# Tuning a helical minibinder against Aeromonas HlyD

The target was the secretion protein HlyD from Aeromonas, in a sequence that may represent a single domain. Its binding site lay across several beta strands and neighbouring loops, a surface mixing lysine, arginine and threonine with nonpolar methionine, proline and isoleucine.

Target sequence: MKLTLLLLGTLSLTMPALANEMTGHEGHQMNDQTMGAQVMTKGVITKIDQEAGKVGIRHEAIANLGMPPMTMIFKAADPALLAGLKSGDVVEFFAEKRDGALVLVSLSR

The binder was a 94-residue miniprotein that faced this site with two helices.

Starting binder sequence: GLSRREIEEIEEDLRWLVGSFRSDFEVDLKAEGPLSEISEEVFDEIAREIMREFRFDVKSMLRFKGASERLVERLWRRMKRAAEREVEEIRGLK

A model of the two together, with the target as the first chain:
């Protein structure tokens, strides 16, 4: 991805920052509000500290937190969620904000 | 105002982001070939690109955690210098 853009000495990567355009007209905004529905976010694992229960993730936008795509650090609600993860793993996860901290509630590979 | 605990967590998260910056930079460089064979121009281009991503991540995290714009700029200047040290350390290995 980044390497492809650099392969030919291409210019700067222009980030159309917030591809502010998405016209999500799929009419699916209805039921992601239920307590039992966790809208998963895709991301790539950047760093893991199993003992501290912390994980860094370069993620797509996280709608329930109002977060743009970025790299952020999460604390696992249960450290077992991090078992077997490696940097570079592609995951889907759900996170919440609790007491000023980002808590990783669920994760699948 | 951020509490003392919130500031301490920000500091730890910033250290994590610098580590991620270095790892990502090393990956991008390795994909170009042996470090000794990468031209200074290509090295600098890769460094500028990853630095722009790092800047976005640092500032977005700080804003998300409630830092004032003054604190965002102060902490960014510190983090920028830390990332520049990583770049120069790796350049010294060429």
């Amino acid at each position: 991805m980044k390497l492809t853009l650099l392969l030919l000495g291409t210019l700067s990567l222009t980030m159309p920052a917030l591809a502010n355009e998405m016209t999500g007209h799929e009419g699916h905004q209805m039921n992601d509000q239920t307590m039992g529905a966790q809208v998963m976010t895709k991301g790539v694992i950047t760093k893991i500290d199993q003992e501290a229960g912390k994980v860094g993730i370069r993620h797509e936008a996280i709608a329930n937190l109002g977060m743009p795509p970025m790299t952020m650090i999460f604390k696992a609600a249960d450290p077992a969620l991090l078992a077997g993860l490696k940097s570079g793993d592609v995951v889907e996860f759900f996170a919440e904000k609790r007491d000023g901290a980002l808590v990783l509630v669920s994760l699948s590979r | 105002g951020l509490s003392r605990r919130e500031i301490e967590e920000i500091e730890e998260d910033l250290r994590w982001l610098v580590g991620s910056f270095r790892s990502d930079f090393e990956v991008d460089l390795k994909a170009e070939g042996p470090l000794s064979e990468i031209s200074e121009e290509v090295f600098d281009e890769i460094a500028r690109e990853i630095m722009r991503e790092f800047r976005f991540d640092v500032k977005s995290m700080l804003r998300f955690k409630g830092a004032s714009e003054r604190l965002v700029e102060r902490l960014w200047r510190r983090m920028k210098r830390a990332a520049e040290r990583e770049v120069e350390e790796i350049r010294g290995l060429k």

All structures and outcomes here were computed, so every change in binding is a prediction rather than a measurement. Each mutant was made from, and ranked against, the best design up to that point, called the parent sequence. Mutations always refer to the binder.

## Helix 1 near the target's Arg58, and the body of helix 2

D24E left predicted binding about unchanged. The binder's Asp24, on helix 1, had formed a salt bridge with the target's Arg58. Glutamate carries the same charge on a longer side chain, but here it lost that pairing and only grazed the target's Thr46 and Thr71. The bridge appeared dispensable in this setting, and the parent sequence stayed as it was.

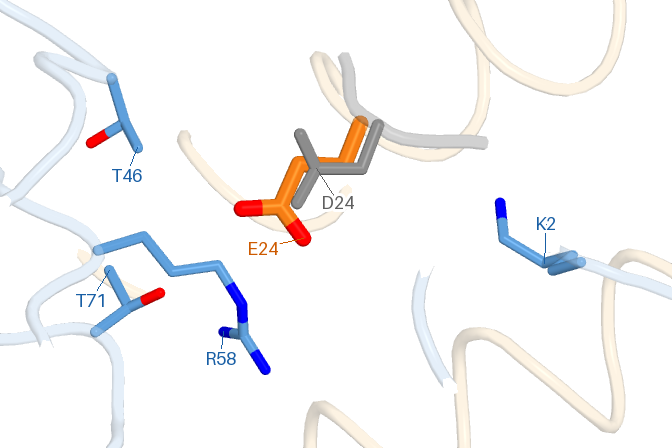
D24E, with the old side chain in gray, the new one in orange, and the target's Lys2, Thr46, Arg58 and Thr71 in blue. The close-ups each come from a single predicted structure, whose polar contacts are dashed; some don't hold up in repeat predictions, and the text doesn't count them.

I50E, on helix 2, was predicted to be tolerated, with no real gain, and was not kept. Replacing a hydrophobic side chain with an acid is a substantial chemical change, but neither residue made a lasting contact with the target, which probably explains the indifference.

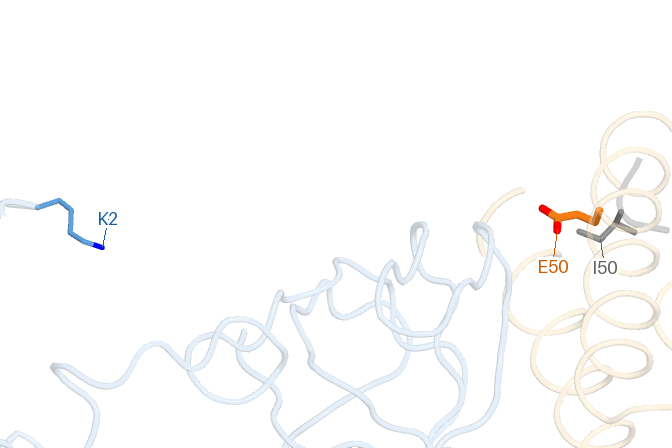
I50E, shown with the target's Lys2.

## Along the target strand from Met70 to Ile73

The D13H mutant was a poorer predicted binder. The binder's Asp13 had paired with the target's Lys54 while resting against Ile73. Histidine lay against the target's Met72 and Ile73 and hydrogen-bonded to the Ile73 backbone, but the salt bridge disappeared, and the binder's Leu17 lost touch with Ile73. A mostly neutral ring was apparently no substitute for a negative charge beside that lysine.

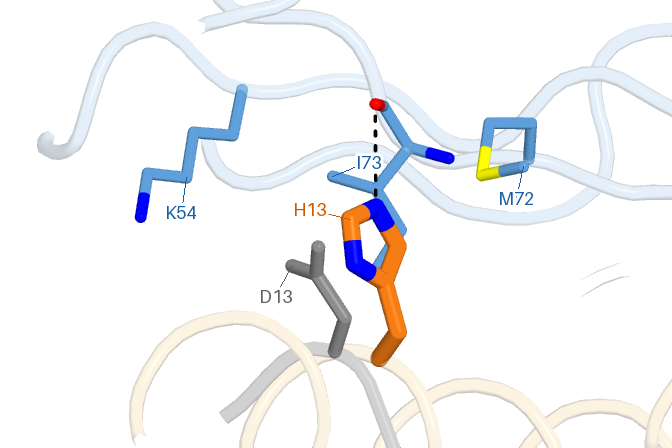
D13H with the target's Lys54, Met72 and Ile73.

Predicted affinity fell with D57Y. The binder's Asp57, on helix 2, had hydrogen-bonded to both the backbone and the side chain of the target's Thr71. Tyrosine gave up those bonds and leaned on the target's Arg58, Pro69 and Met70. The binder shifted, picking up some contacts elsewhere but breaking the bridge from its Asp13 to the target's Lys54. A bulky ring probably could not sit where a short polar group had met the strand's backbone.

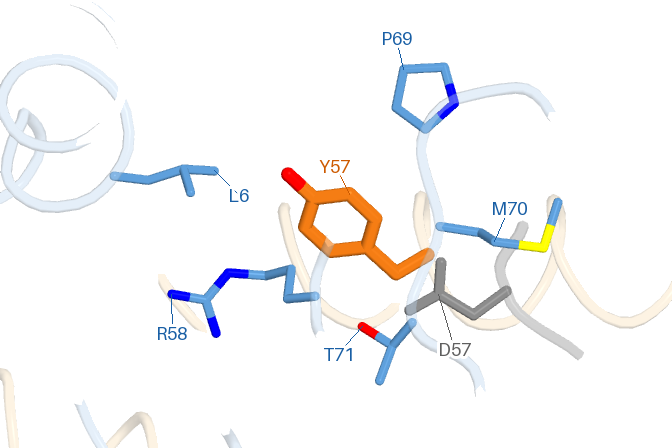
D57Y with the target's Arg58, Pro69, Met70 and Thr71.

D13F and E49M together were predicted to impair binding severely. In the parent sequence, Asp13 bridged to the target's Lys54, while Glu49 only brushed the target's Leu6. The mutant could not be placed reliably on the target, leaving no new contacts to interpret. Losing the charge at position 13 is a plausible cause, given D13H, but neither mutation was tested alone.

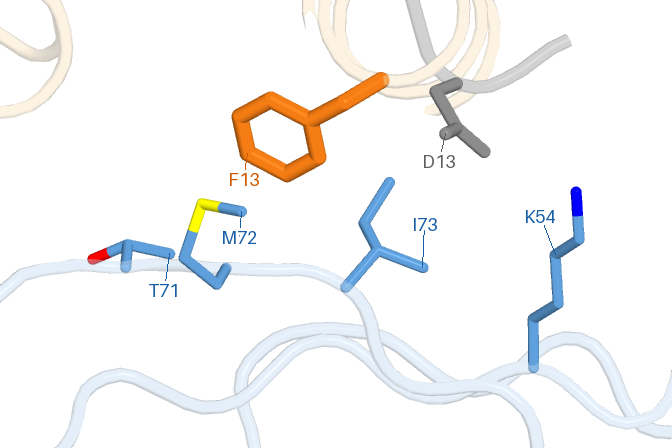
D13F with the target's Lys54, Thr71, Met72 and Ile73.

With E45D, predicted binding was essentially unchanged, and the mutation was not carried forward. Neither acid at this helix 2 position engaged the target consistently. The binder's Asp57 lost its hydrogen bond to the side chain of the target's Thr71 but kept the one to the backbone, suggesting that the side-chain bond mattered little.

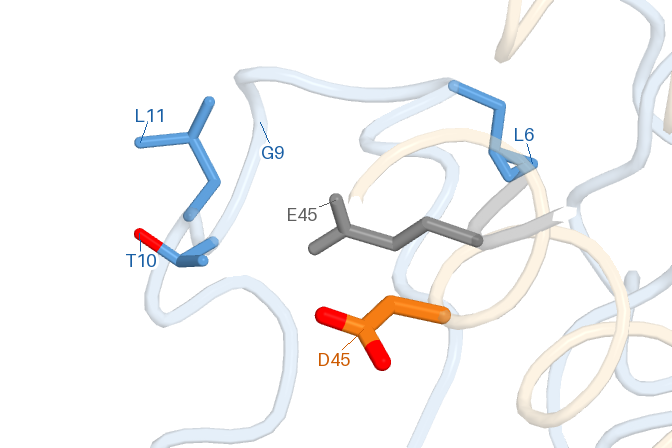
E45D with the target's Leu6, Gly9, Thr10 and Leu11.

Combining S20F with D57L gave a much poorer predicted binder. The binder's Ser20 had just reached the target's Thr46, whereas phenylalanine lay against Lys47. The binder's Leu57 still touched the target's Thr71, but its hydrocarbon side chain could not make aspartate's hydrogen bonds. The binder also moved, separating its Asp24 from the target's Arg58. Added bulk at position 20, lost polarity at 57, or both could have been responsible.

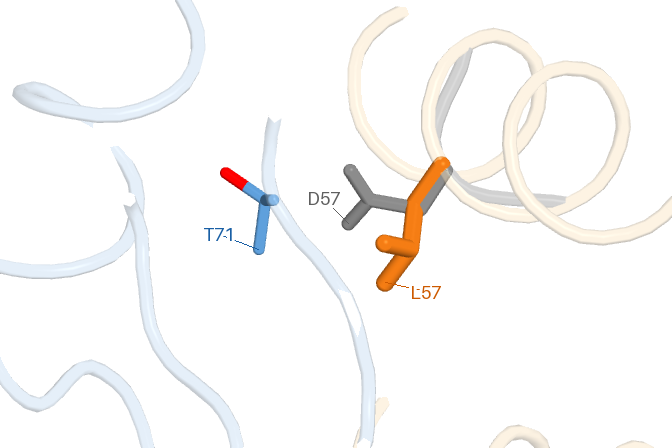
D57L and the target's Thr71, with the old binder superimposed on the new pose.

## The target's Pro68 loop and the nonpolar contacts

S60H was predicted to improve binding and became part of the parent sequence. The binder's Ser60 had touched only the target's Met70, while histidine also reached Pro68 in the adjoining loop. A flat ring offers more surface than serine, which likely suited this nonpolar patch. The bond from the binder's Asp57 to the side chain of the target's Thr71 was again lost without evident harm.

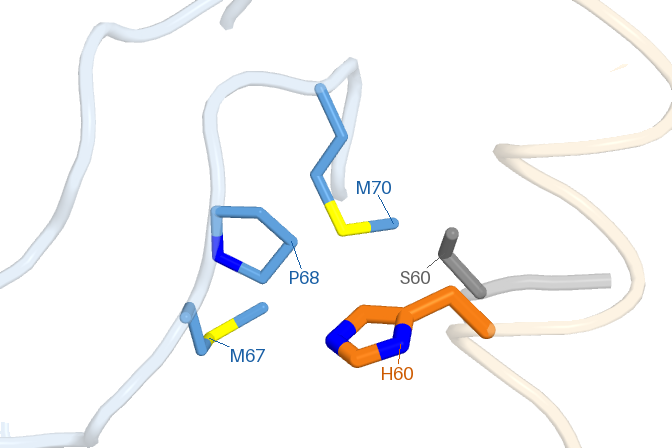
S60H with the target's Met67, Pro68 and Met70.

Predicted affinity fell steeply with L17E plus E53D. The binder's Leu17 had nestled against the target's Thr71 and Ile73, which glutamate merely skimmed. Shortening the binder's Glu53 removed a contact with the target's Lys2, and its Ser20 lost a hydrogen bond to the target's Thr46. Putting a charge against isoleucine is generally costly and seems the likelier problem, although the two mutations were not separated.

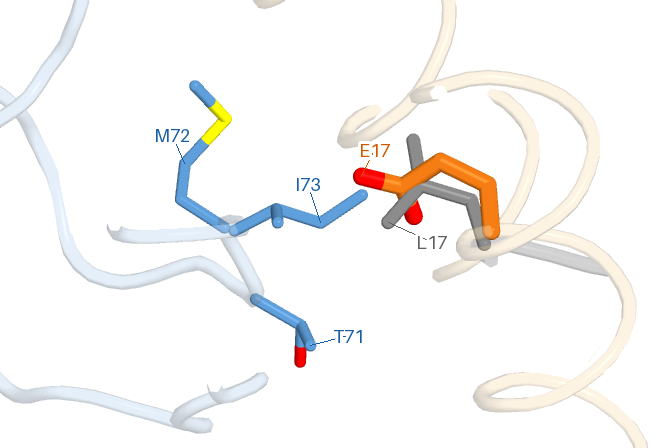
L17E with the target's Thr71, Met72 and Ile73.

F56V was predicted to be highly damaging. The binder's Phe56 had covered the target's Pro68 and Met70, but valine made no consistent contact, and the binder's His60 came away from Pro68 too. Contacts gained with the target's Thr46 and Thr71 did not compensate. Valine is also hydrophobic, so this position seemed to need the ring's reach and breadth.

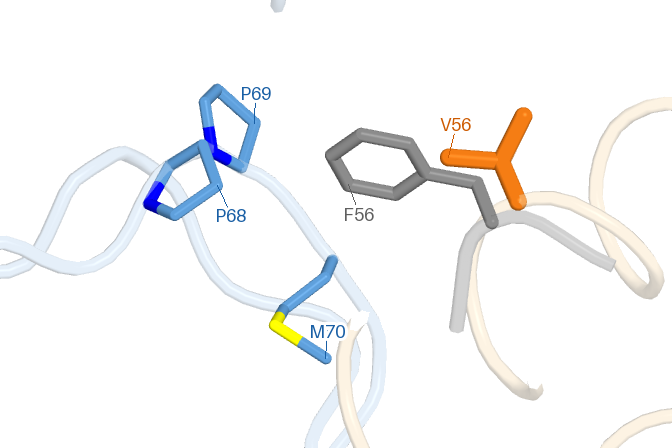
F56V with the target's Pro68, Pro69 and Met70.

## Along the length of helix 1

D24E, now in a parent sequence containing His60, raised predicted affinity and was kept. Where aspartate had offered only a salt bridge to the target's Arg58, glutamate held that bridge, lay against the target's Thr46, Arg58 and Thr71, and hydrogen-bonded to Thr71. The binder shifted so that its Asp28 also paired with Arg58 and its Phe64 met the target's Gly100, although its His60 left the target's Pro68. The same mutation had been neutral with serine at position 60, so the extra length seemed useful only in the right context.

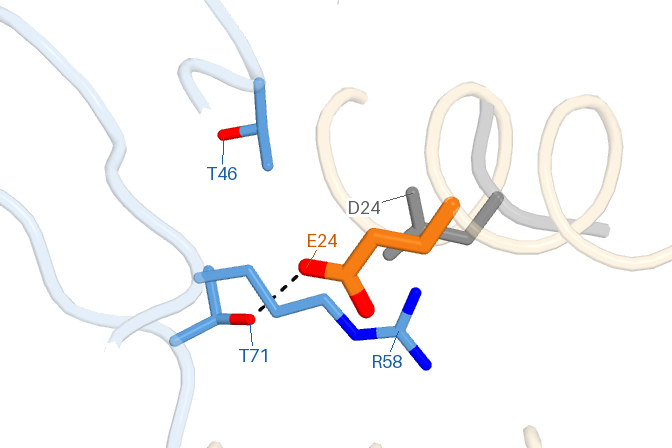
D24E with the target's Thr46, Arg58 and Thr71.

D13R with E49L greatly reduced predicted binding. No dependable arrangement of the complex emerged. The binder's Glu49 had made no regular target contact, whereas its Asp13 had paired with the target's Lys54, which arginine would be expected to repel. That reading fits the other mutants at position 13, though a contribution from E49L cannot be excluded.

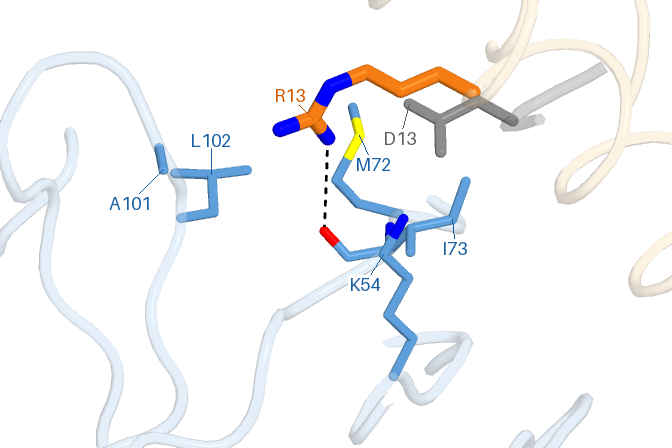
D13R with the target's Lys54, Met72, Ile73, Ala101 and Leu102.

The A31W mutant was a far poorer predicted binder. The binder's Ala31 had made no stable contact, and tryptophan only brushed the target's Lys2. Yet the binder moved: its Glu12 lost a salt bridge to the target's Lys54, and its Ser20 and Glu24 lost contacts with the target's Thr46. The local contacts do not explain so large an effect, which may have come from the ring disturbing how helix 1 sat.

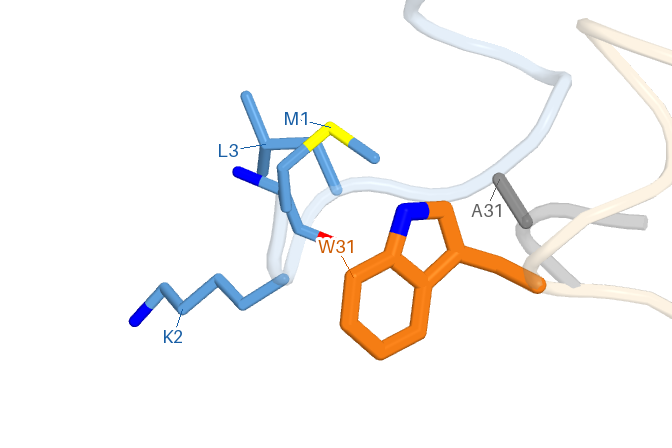
A31W with the target's Met1, Lys2 and Leu3.

## The strands around the target's Lys54, Thr46 and Thr71

W16L together with D57N was predicted to be advantageous, and both entered the parent sequence. The binder's Trp16 had spread across the target from Lys47 to Asp49 and Lys54 to Gly56, and onto Ile73. Leucine covered less, retaining Lys47, Asp49, Lys54 and Ile73. On helix 2, Asn57 preserved aspartate's contacts with the target's Met70 and Thr71, including the backbone hydrogen bond, which needs no charge.

As the binder resettled, its Glu9 gained a salt bridge to the target's Lys54. Its Glu12 rested against that lysine but also approached the like-charged target Asp49, and its Glu24 lost the bridge to the target's Arg58. A smaller residue at 16 may have let helix 1 sit better, or a neutral amide at 57 may have been easier to bury. Neither mutation can be credited alone.

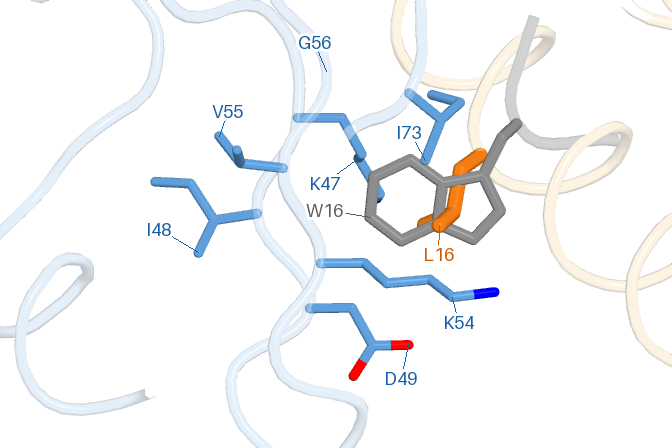
W16L with the target's Lys47, Ile48, Asp49, Lys54, Val55, Gly56 and Ile73.

E24Q combined with N57Y sharply lowered predicted affinity. The binder's Gln24 retained much of glutamate's footprint and hydrogen-bonded to the target's Arg58 and Thr71, although the bridge from the binder's Asp28 to Arg58 broke. The binder's Tyr57 touched the target's Met70 and Thr71 but lacked asparagine's backbone hydrogen bond. That loss echoed the earlier tyrosine and leucine mutants, but removing the charge at 24 may also have mattered.

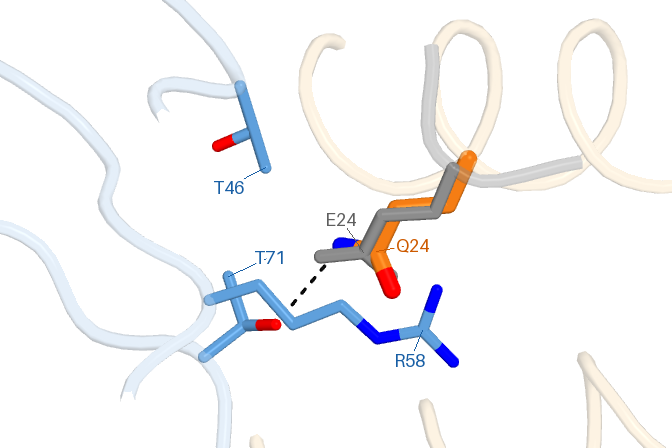
E24Q with the target's Thr46, Arg58 and Thr71.

E12Y and S20I were predicted to be tolerated as a pair, with no clear gain, and were not kept. The binder's Tyr12 traded a salt bridge with the target's Lys54 for a hydrogen bond to Asp49, removing the like-charge encounter and lying against the target's Asp49, Ala52 and Lys54. The binder's Ile20 exchanged serine's hydrogen bond to the target's Thr46 for packing against Thr46, Lys47 and Thr71. In the shifted complex, gains and losses may have roughly cancelled.

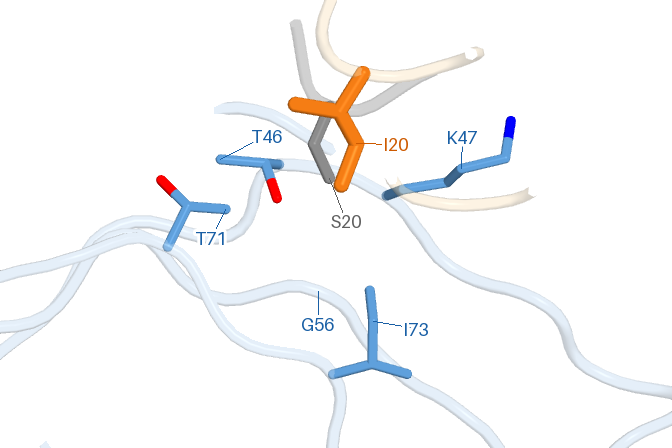
S20I with the target's Thr46, Lys47, Gly56, Thr71 and Ile73.

S20Q was predicted to impair binding strongly. Glutamine rested on the target's Thr46 and Thr71 without reproducing serine's hydrogen bond. The binder moved, drawing its Leu16 off the target's Asp49 and its Ser23 and Glu24 off the target's Thr46. Isoleucine had also lost the bond and was tolerated, at least alongside E12Y, so the trouble may have been a long polar side chain confined without a bonding partner.

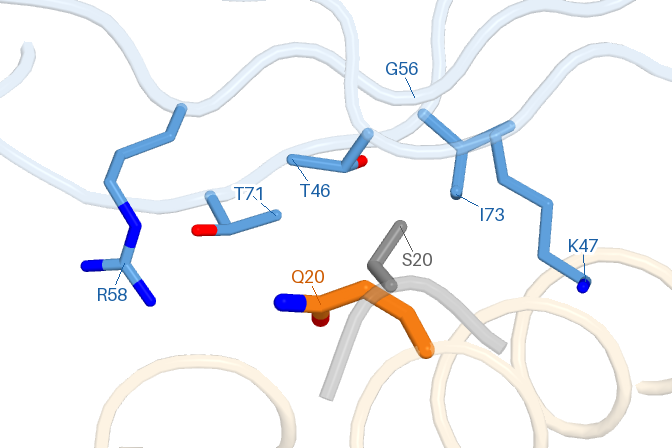
S20Q with the target's Thr46, Lys47, Gly56, Arg58, Thr71 and Ile73.

## The whole interface

The top-ranked design carried W16L, D24E, D57N and S60H, and was a far better predicted binder than the starting sequence.

Final binder sequence: GLSRREIEEIEEDLRLLVGSFRSEFEVDLKAEGPLSEISEEVFDEIAREIMREFRFNVKHMLRFKGASERLVERLWRRMKRAAEREVEEIRGLK

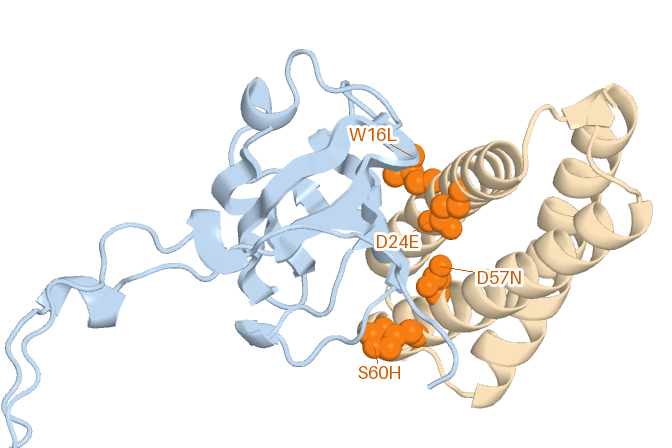
The final complex, with the target in pale blue, the binder in pale orange, and the side chains that differ from the start as orange spheres.

On the binder's helix 1, the predictions favored a nonpolar centre flanked by acids. Leu16 and Leu17 lay on the target's Ile73. To one side, the binder's Glu9, Glu12 and Asp13 surrounded the target's Lys54, with the strongest case for an acid at 13. To the other, the binder's Glu24 reached the target's Thr46, Arg58 and Thr71, while its Asp28 paired with Arg58. A small, hydrogen-bonding serine suited position 20.

On helix 2, they favored rings at 56 and 60, by the target's Pro68 and Met70, and a short polar residue at 57, asparagine or aspartate, able to bond to the target's Thr71 backbone. The binder's Met61 and Phe64 extended the nonpolar contact to the target's Met72 and Leu102, though neither was varied.

The predictions argued against removing the acid at 13, shrinking Phe56, or placing glutamine at 20, tryptophan at 31 or tyrosine at 57. Less directly, paired mutations cautioned against a charge at 17 and a nonpolar residue at 57. Overall, predicted binding depended less on how much of the target a side chain touched than on whether its size and chemistry matched the spot.